A nanobody and its mutants against a DUF1905 protein

The starting design is a nanobody that sits across the strands and loops of its target, a DUF1905 domain-containing protein from Sphingomonadales. All structures and binding effects here are computed, not measured.

Target sequence: MTDMVEATVPLTCWRGDRGTYHLVVITGETADAIAMHARLHRLEYGRQRGFGSVKVIARIGETQWKTSVFPQNKSAPSSSEAVGPQEREWVLLVSKKVMRAEDLAEGDEVRLELELI

Starting design: EVQLVESGGRLVRTGGSLRLSCAASGSTDSITFVGWFRQAPGKEREVVALILLVFSTTWHADFVKGRFTISRDNAKNTVYLQMNSLKPEDTAVYYCAAWVLEEGEEYWGQGTQVTVSS

A model of the two together, with the target as the first chain:
Amino acid sequence: MTDMVEATVPLTCWRGDRGTYHLVVITGETADAIAMHARLHRLEYGRQRGFGSVKVIARIGETQWKTSVFPQNKSAPSSSEAVGPQEREWVLLVSKKVMRAEDLAEGDEVRLELELI
Amino acid sequence: EVQLVESGGRLVRTGGSLRLSCAASGSTDSITFVGWFRQAPGKEREVVALILLVFSTTWHADFVKGRFTISRDNAKNTVYLQMNSLKPEDTAVYYCAAWVLEEGEEYWGQGTQVTVSS
Repeated sequence: MTDMVEATVPLTCWRGDRGTYHLVVITGETADAIAMHARLHRLEYGRQRGFGSVKVIARIGETQWKTSVFPQNKSAPSSSEAVGPQEREWVLLVSKKVMRAEDLAEGDEVRLELELI
Repeated sequence: EVQLVESGGRLVRTGGSLRLSCAASGSTDSITFVGWFRQAPGKEREVVALILLVFSTTWHADFVKGRFTISRDNAKNTVYLQMNSLKPEDTAVYYCAAWVLEEGEEYWGQGTQVTVSS
């Protein structure tokens, strides 16, 4: 079954001691749809395998590529808390190759389309 | 493409210690994170620990927290799993796996057997 979702989200980055990852954070109704897909996939095939992520075909502008979205939880690299986790967020890392192809920079709003696999 | 080779699995006694190694070769510069997984006979594979290589941030499953530690050696493209206070239920084949951002793919090693005797 083909599940397509989309979001318009800012391109941001996580900066660490040893480098930087560029990424978008997916929240709201789109994130809920990804979570439902993951839950239904687990029910249909038993247990999730691998890293617990959802595989996707992502598209920004004219560039399409295979990747994964990863759930963000309390054990993520950055701190989260205070108001307990109310909704799941999903992270999609964006490679330098994709950024160059679509002339993206930190802070840009990107229209992301995902085919959930 | 990335190749991963685990090593260090062997028979140890309850309460003992063991260090597993995961050596990466090939296009290793693009590895985003590495994980250790295990699979006991008749059970599903489960995640043990993860490390994000850019941050050196680690995560450990609750069932191993305080006993196992994932780490890396930047110079050798090697990720380790230090296993202390081993219990019979830790008996499993241990796999390392890497996720590669540029390809959107994951790569798995062949596994190394850890057996913890009473």

Numbering runs sequentially along each chain, not by an antibody scheme. The binder surrounds target loop residue F51 with F33 of CDR1, framework F37, L50 of CDR2, and A97, W99 and E106 of CDR3. CDR1 and CDR2 also meet target Y21, while binder L101 rests on target L93 and S95. Each mutant is compared with its parent, the best design so far.

True or false: E102R strengthens predicted binding. False; it gets far weaker. This CDR3 glutamate grazes target S95, K96 and K97, and the mutant cannot be placed reliably on the target. Repulsion between arginine and the two helical lysines is a plausible cause.

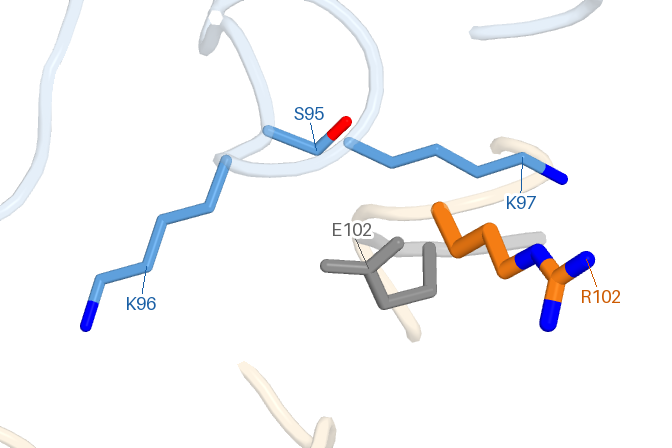
E102R laid onto the parent's pose near target S95, K96 and K97, with the old side chain gray, the new one orange and target residues blue. Here and below, any dashes link polar atoms that lie close in one sampled model; some don't hold up in repeat predictions, and the text doesn't count them.

Which direction does predicted binding move with E103L? Sharply downward. E103 of CDR3 lies just within reach of target K66, and with leucine no dependable pose emerges. Even so light a contact may supply useful charge attraction.

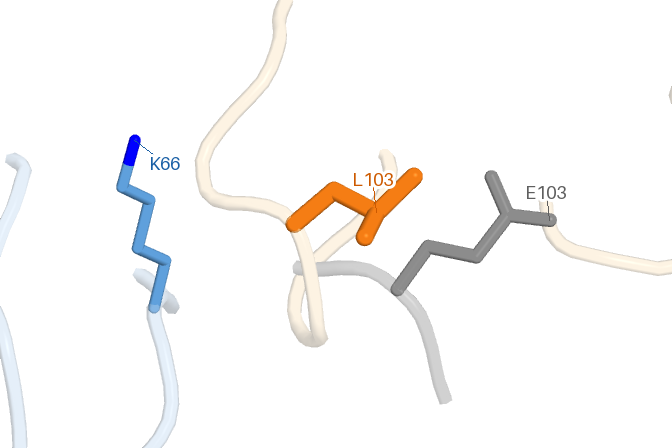
E103L beside target K66.

With F33N and W99Y, does the binder become less sticky? No, it is predicted to become stickier, and this mutant is the new parent. Both positions keep their contacts with target F51 and F70, and Y99 adds hydrogen bonds to target T67 and the S68 backbone. The pose shifts, moving binder T32 from target Y21 to L93. Tyrosine's hydroxyl may suit this polar stretch of strand, but neither mutation can be credited alone.

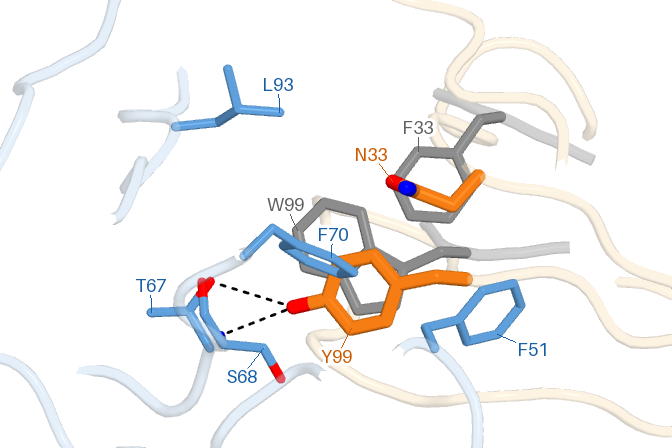
F33N and W99Y among target F51, T67, S68, F70 and L93.

Is the effect of T32V with L53I on computed affinity positive, negative, or null? Negative. In CDR1, valine meets target L93 as threonine does, but in CDR2, isoleucine loses leucine's contact with target R18. That loss may matter, though the two mutations are not separated.

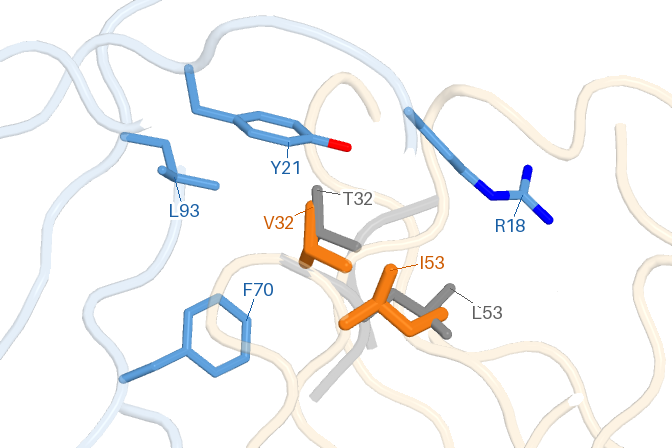
T32V and L53I with target R18, Y21, F70 and L93.

Would G104S with E106A hurt how this binder sticks? Yes, the pair is predicted to hurt badly. In the parent's CDR3, G104 skims target K66 and T67, and E106 leans on target F51. The mutant has no trustworthy pose, so lost glycine flexibility and lost packing are only possible explanations.

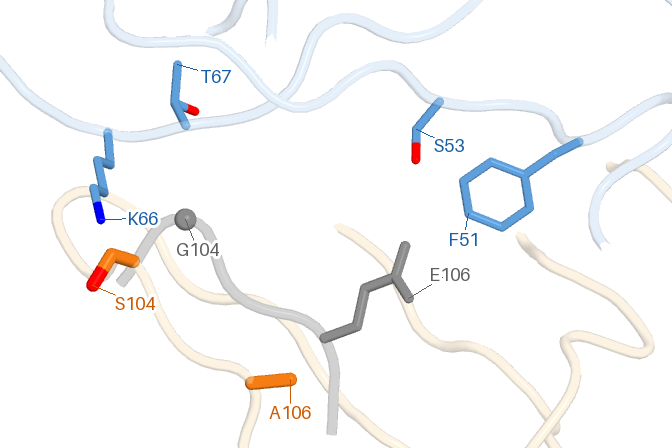
G104S and E106A near target F51, S53, K66 and T67.

True or false: L53Y with Y99K improves modelled binding. False; it weakens. Y53 gives up target R18 and only brushes W14 and Y21. In a shifted pose, K99 still reaches target F51, F70 and S68 but lacks the hydrogen bond to T67. Lysine may be a poor substitute for a ring between phenylalanines, although either mutation could be responsible.

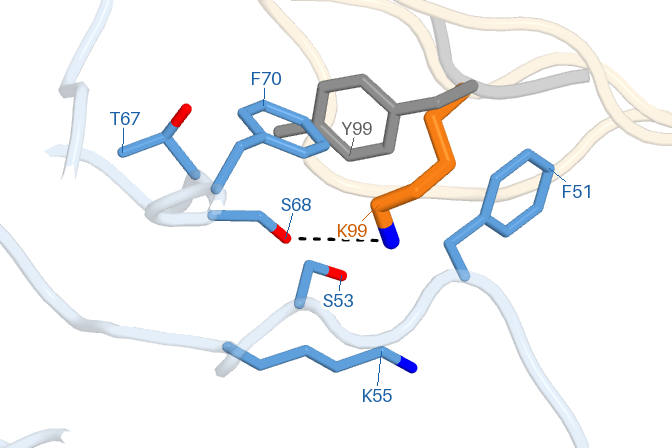
Y99K with target F51, T67, S68 and F70.

Which way does predicted binding move with E106I? Downward. Glutamate and isoleucine both lie against target F51, so the contacts do not explain the drop. The negative charge itself may be useful.

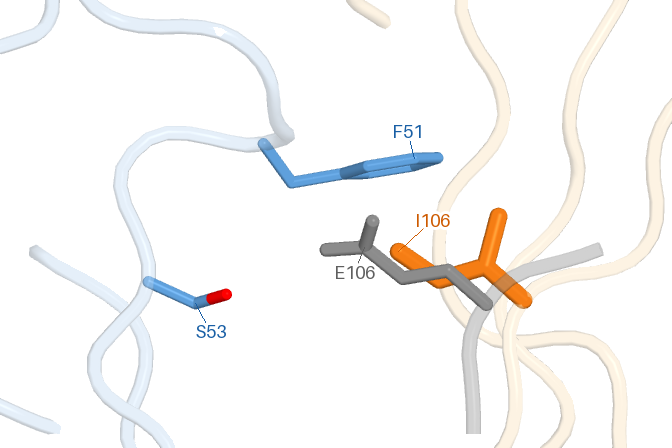
E106I beside target F51 and S53.

Does W59L make the binder less sticky? Yes, it is predicted to be much less sticky. The CDR2 tryptophan rests against target E81, whereas leucine finds no steady partner, and binder L53 also loses target R18. The broad indole probably covers a surface that leucine cannot reach.

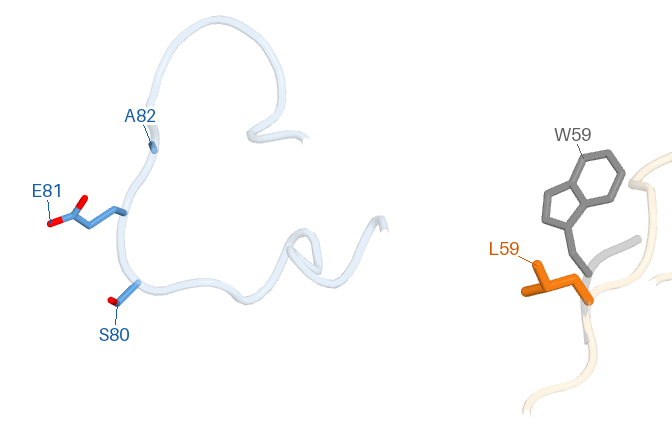
W59L near target S80, E81 and A82.

Is the predicted effect of E102R on the current parent's affinity positive, negative, or null? Strongly negative. Glutamate lightly touches target S95 and K96, while arginine holds no lasting contact. The pose shifts, and binder Y99 loses its bond to target T67. A second loss at this position supports the idea that nearby target lysines disfavor positive charge.

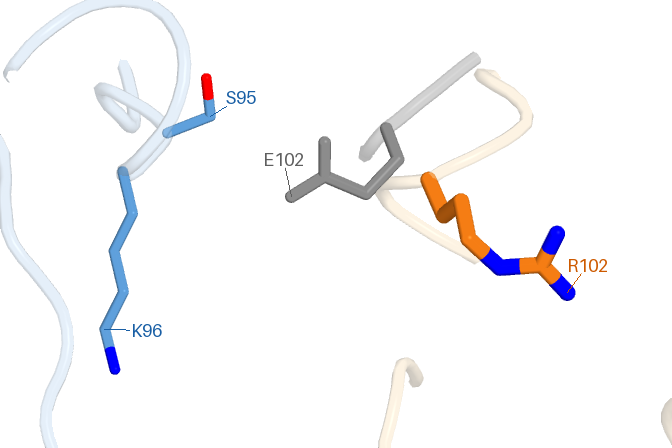
E102R beside target S95 and K96.

Would L53H with E106R hurt binding? Yes, a large loss is predicted. Histidine keeps the contact with target R18, but arginine leaves target F51, and in the altered pose binder N33 loses target F51 and F70. The charge reversal is a reasonable suspect, though it is not tested alone.

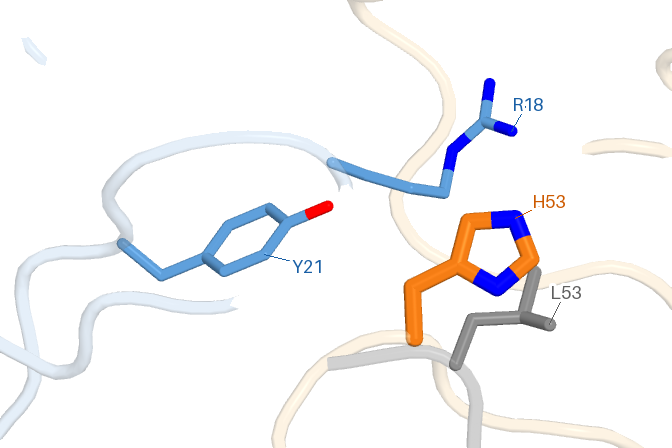
L53H with target R18 and Y21.

True or false: T57Y strengthens computed binding. False; it gets weaker. The CDR2 threonine just reaches target S79, and tyrosine makes no stable contact. New polar contacts form elsewhere while binder L53 loses target R18, so the contacts give no clear explanation.

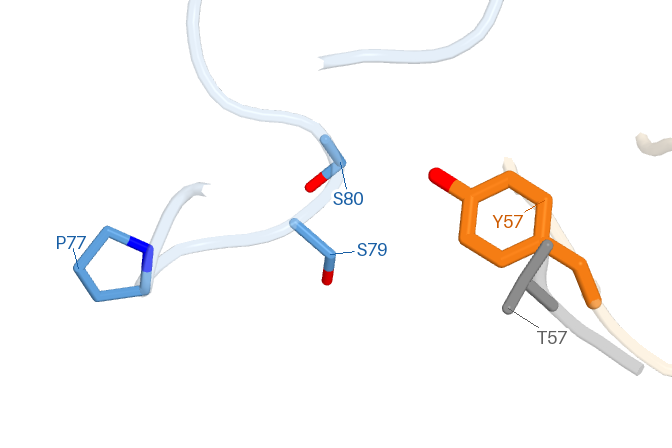
T57Y near target P77, S79 and S80.

Where does predicted binding go with V34Y and A98K? Steeply downward. These CDR1 and CDR3 positions hardly touch target F51 before or after. Yet the pose shifts, and binder T32, L53 and V54 lose target L93, R18 and Y21, respectively. The larger side chains may disturb the bases of the binder's own loops.

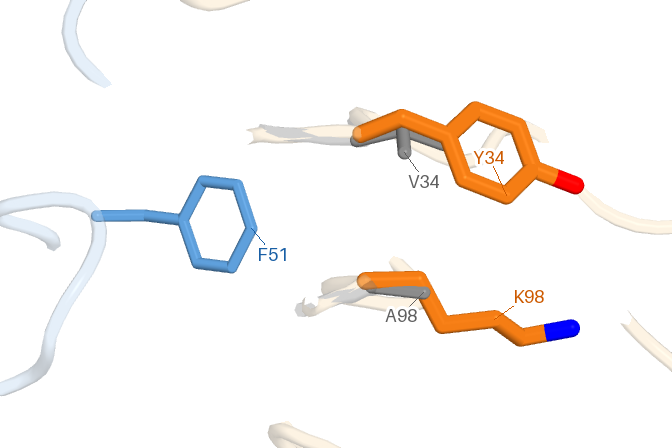
V34Y and A98K near target F51, with the parent laid onto the mutant's pose.

With E106D, does the binder become less sticky? No, it is predicted to be about equally sticky, and the parent stays. Aspartate keeps the contact with target F51 and adds a salt bridge to target K55, with no evident net benefit. Set beside E106I, this suggests that charge matters more here than length.

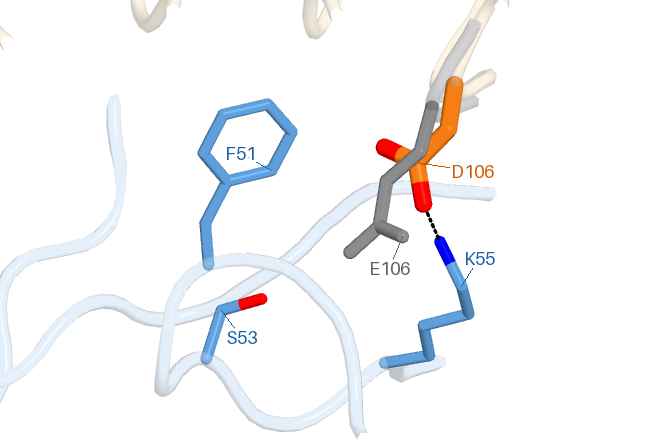
E106D with target F51, S53 and K55.

Is the effect of N33H on modelled affinity positive, negative, or null? Positive, and this mutant becomes the parent. Like asparagine, histidine lies against target F51 and F70, and its ring may fit the two phenylalanines better. Elsewhere, binder E102 gains a hydrogen bond to the backbone of target K96.

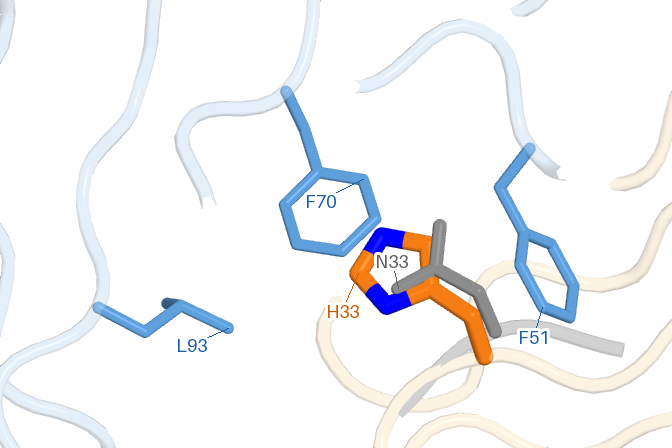
N33H among target F51, F70 and L93.

Would L101V hurt how the binder sticks? Yes, it is expected to hurt greatly. Leucine in CDR3 spans target L93 and S95, but the shorter valine reaches only L93. Neighboring binder E102 also loses its bond to target K96, so leucine's reach may hold this part of the loop in place.

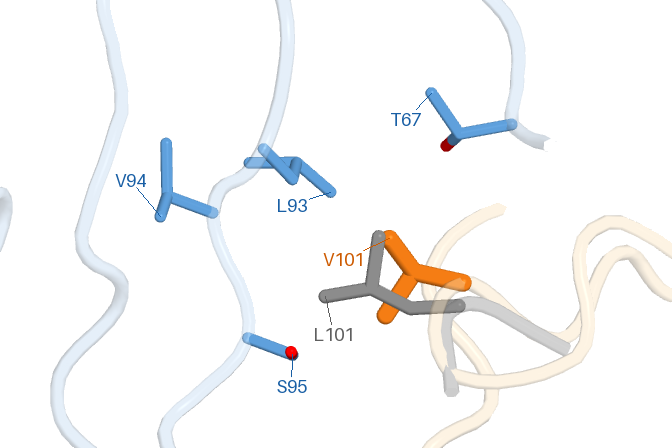
L101V with target T67, L93, V94 and S95.

True or false: L52D strengthens predicted binding. True, it improves, and the mutation is carried forward. In the parent, this CDR2 leucine has no steady target contact, and aspartate only grazes target Q72. A polar group may suit the spot better than an unused hydrophobic one, but the contacts do not account for the gain.

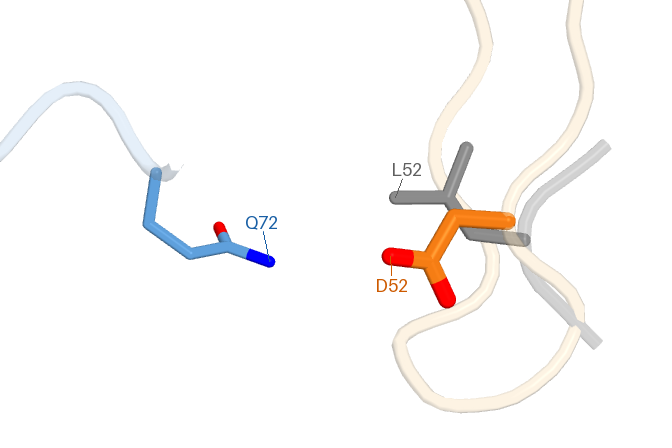
L52D beside target Q72.

Which direction does computed binding move with F55I? Far downward. The CDR2 phenylalanine nestles among target strand residues W14, L23, Q72 and V91, and isoleucine retains only W14. The pose shifts, and binder V54 and S56 lose their hydrogen bonds to target W14 and D17. Isoleucine seems too small to fill this pocket.

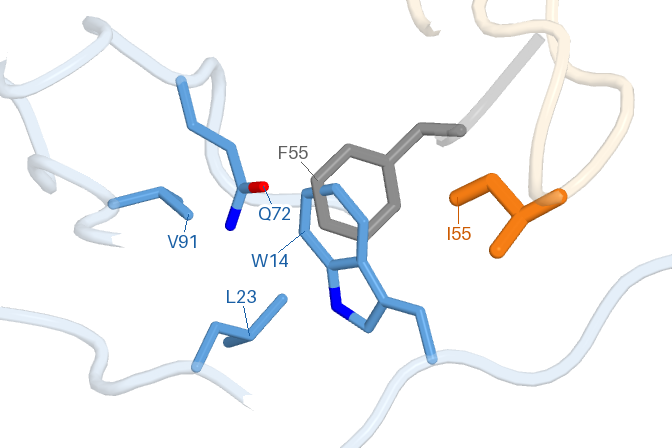
F55I among target W14, L23, Q72 and V91.

Do L50W and L101K together make the binder less sticky? Yes, far less in the prediction. W50 keeps target F51, adds a hydrogen bond to its backbone and reaches target P71. K101 keeps target L93 but loses S95, and binder E102 lets go of target S95 and K96. The resemblance to L101V points toward position 101, though tryptophan's bulk may also contribute.

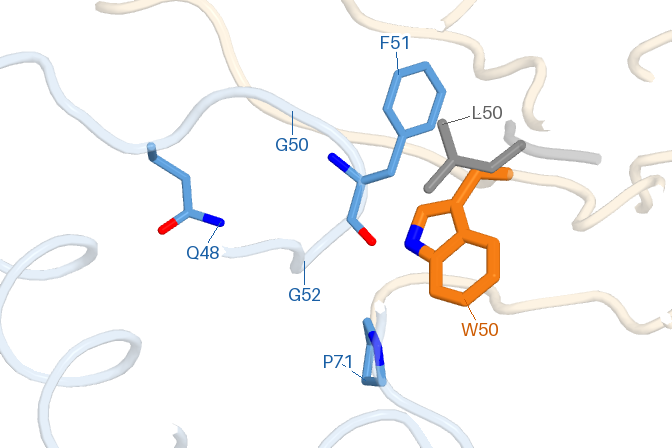
L50W near target G50, F51 and P71.

The best design overall is the L52D mutant, which differs from the start by F33H, L52D and W99Y. It is predicted to bind far better than the start, and its interface is modelled with confidence.

Final design: EVQLVESGGRLVRTGGSLRLSCAASGSTDSITHVGWFRQAPGKEREVVALIDLVFSTTWHADFVKGRFTISRDNAKNTVYLQMNSLKPEDTAVYYCAAYVLEEGEEYWGQGTQVTVSS

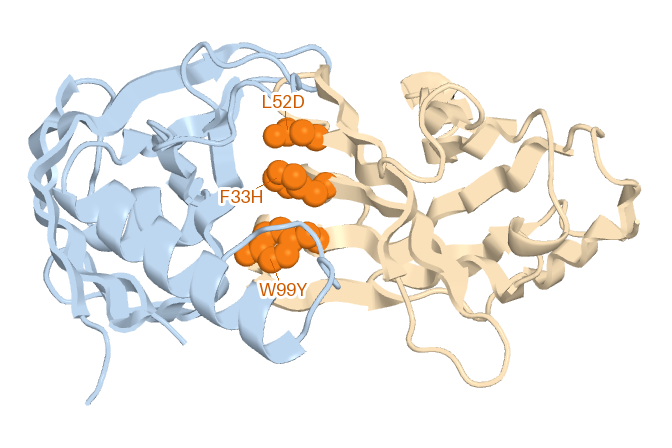
The final complex, with the target pale blue, the binder pale orange and the side chains that differ from the start as orange spheres.

The predictions favor a binder that gathers around target F51 and F70, with histidine at 33 and a tyrosine at 99 that also hydrogen-bonds to target T67 and S68. They favor phenylalanine at 55 for the pocket beside target W14, tryptophan at 59 against target E81, and leucine at 101 across target L93 and S95. Acidic side chains are preferred at binder positions 102, 103 and 106, near the target's lysines, and aspartate does better than leucine at 52. The changes to avoid are removing or reversing those CDR3 charges, shrinking the side chains at 55, 59 or 101, and adding bulk at 57 or at 34 and 98 together.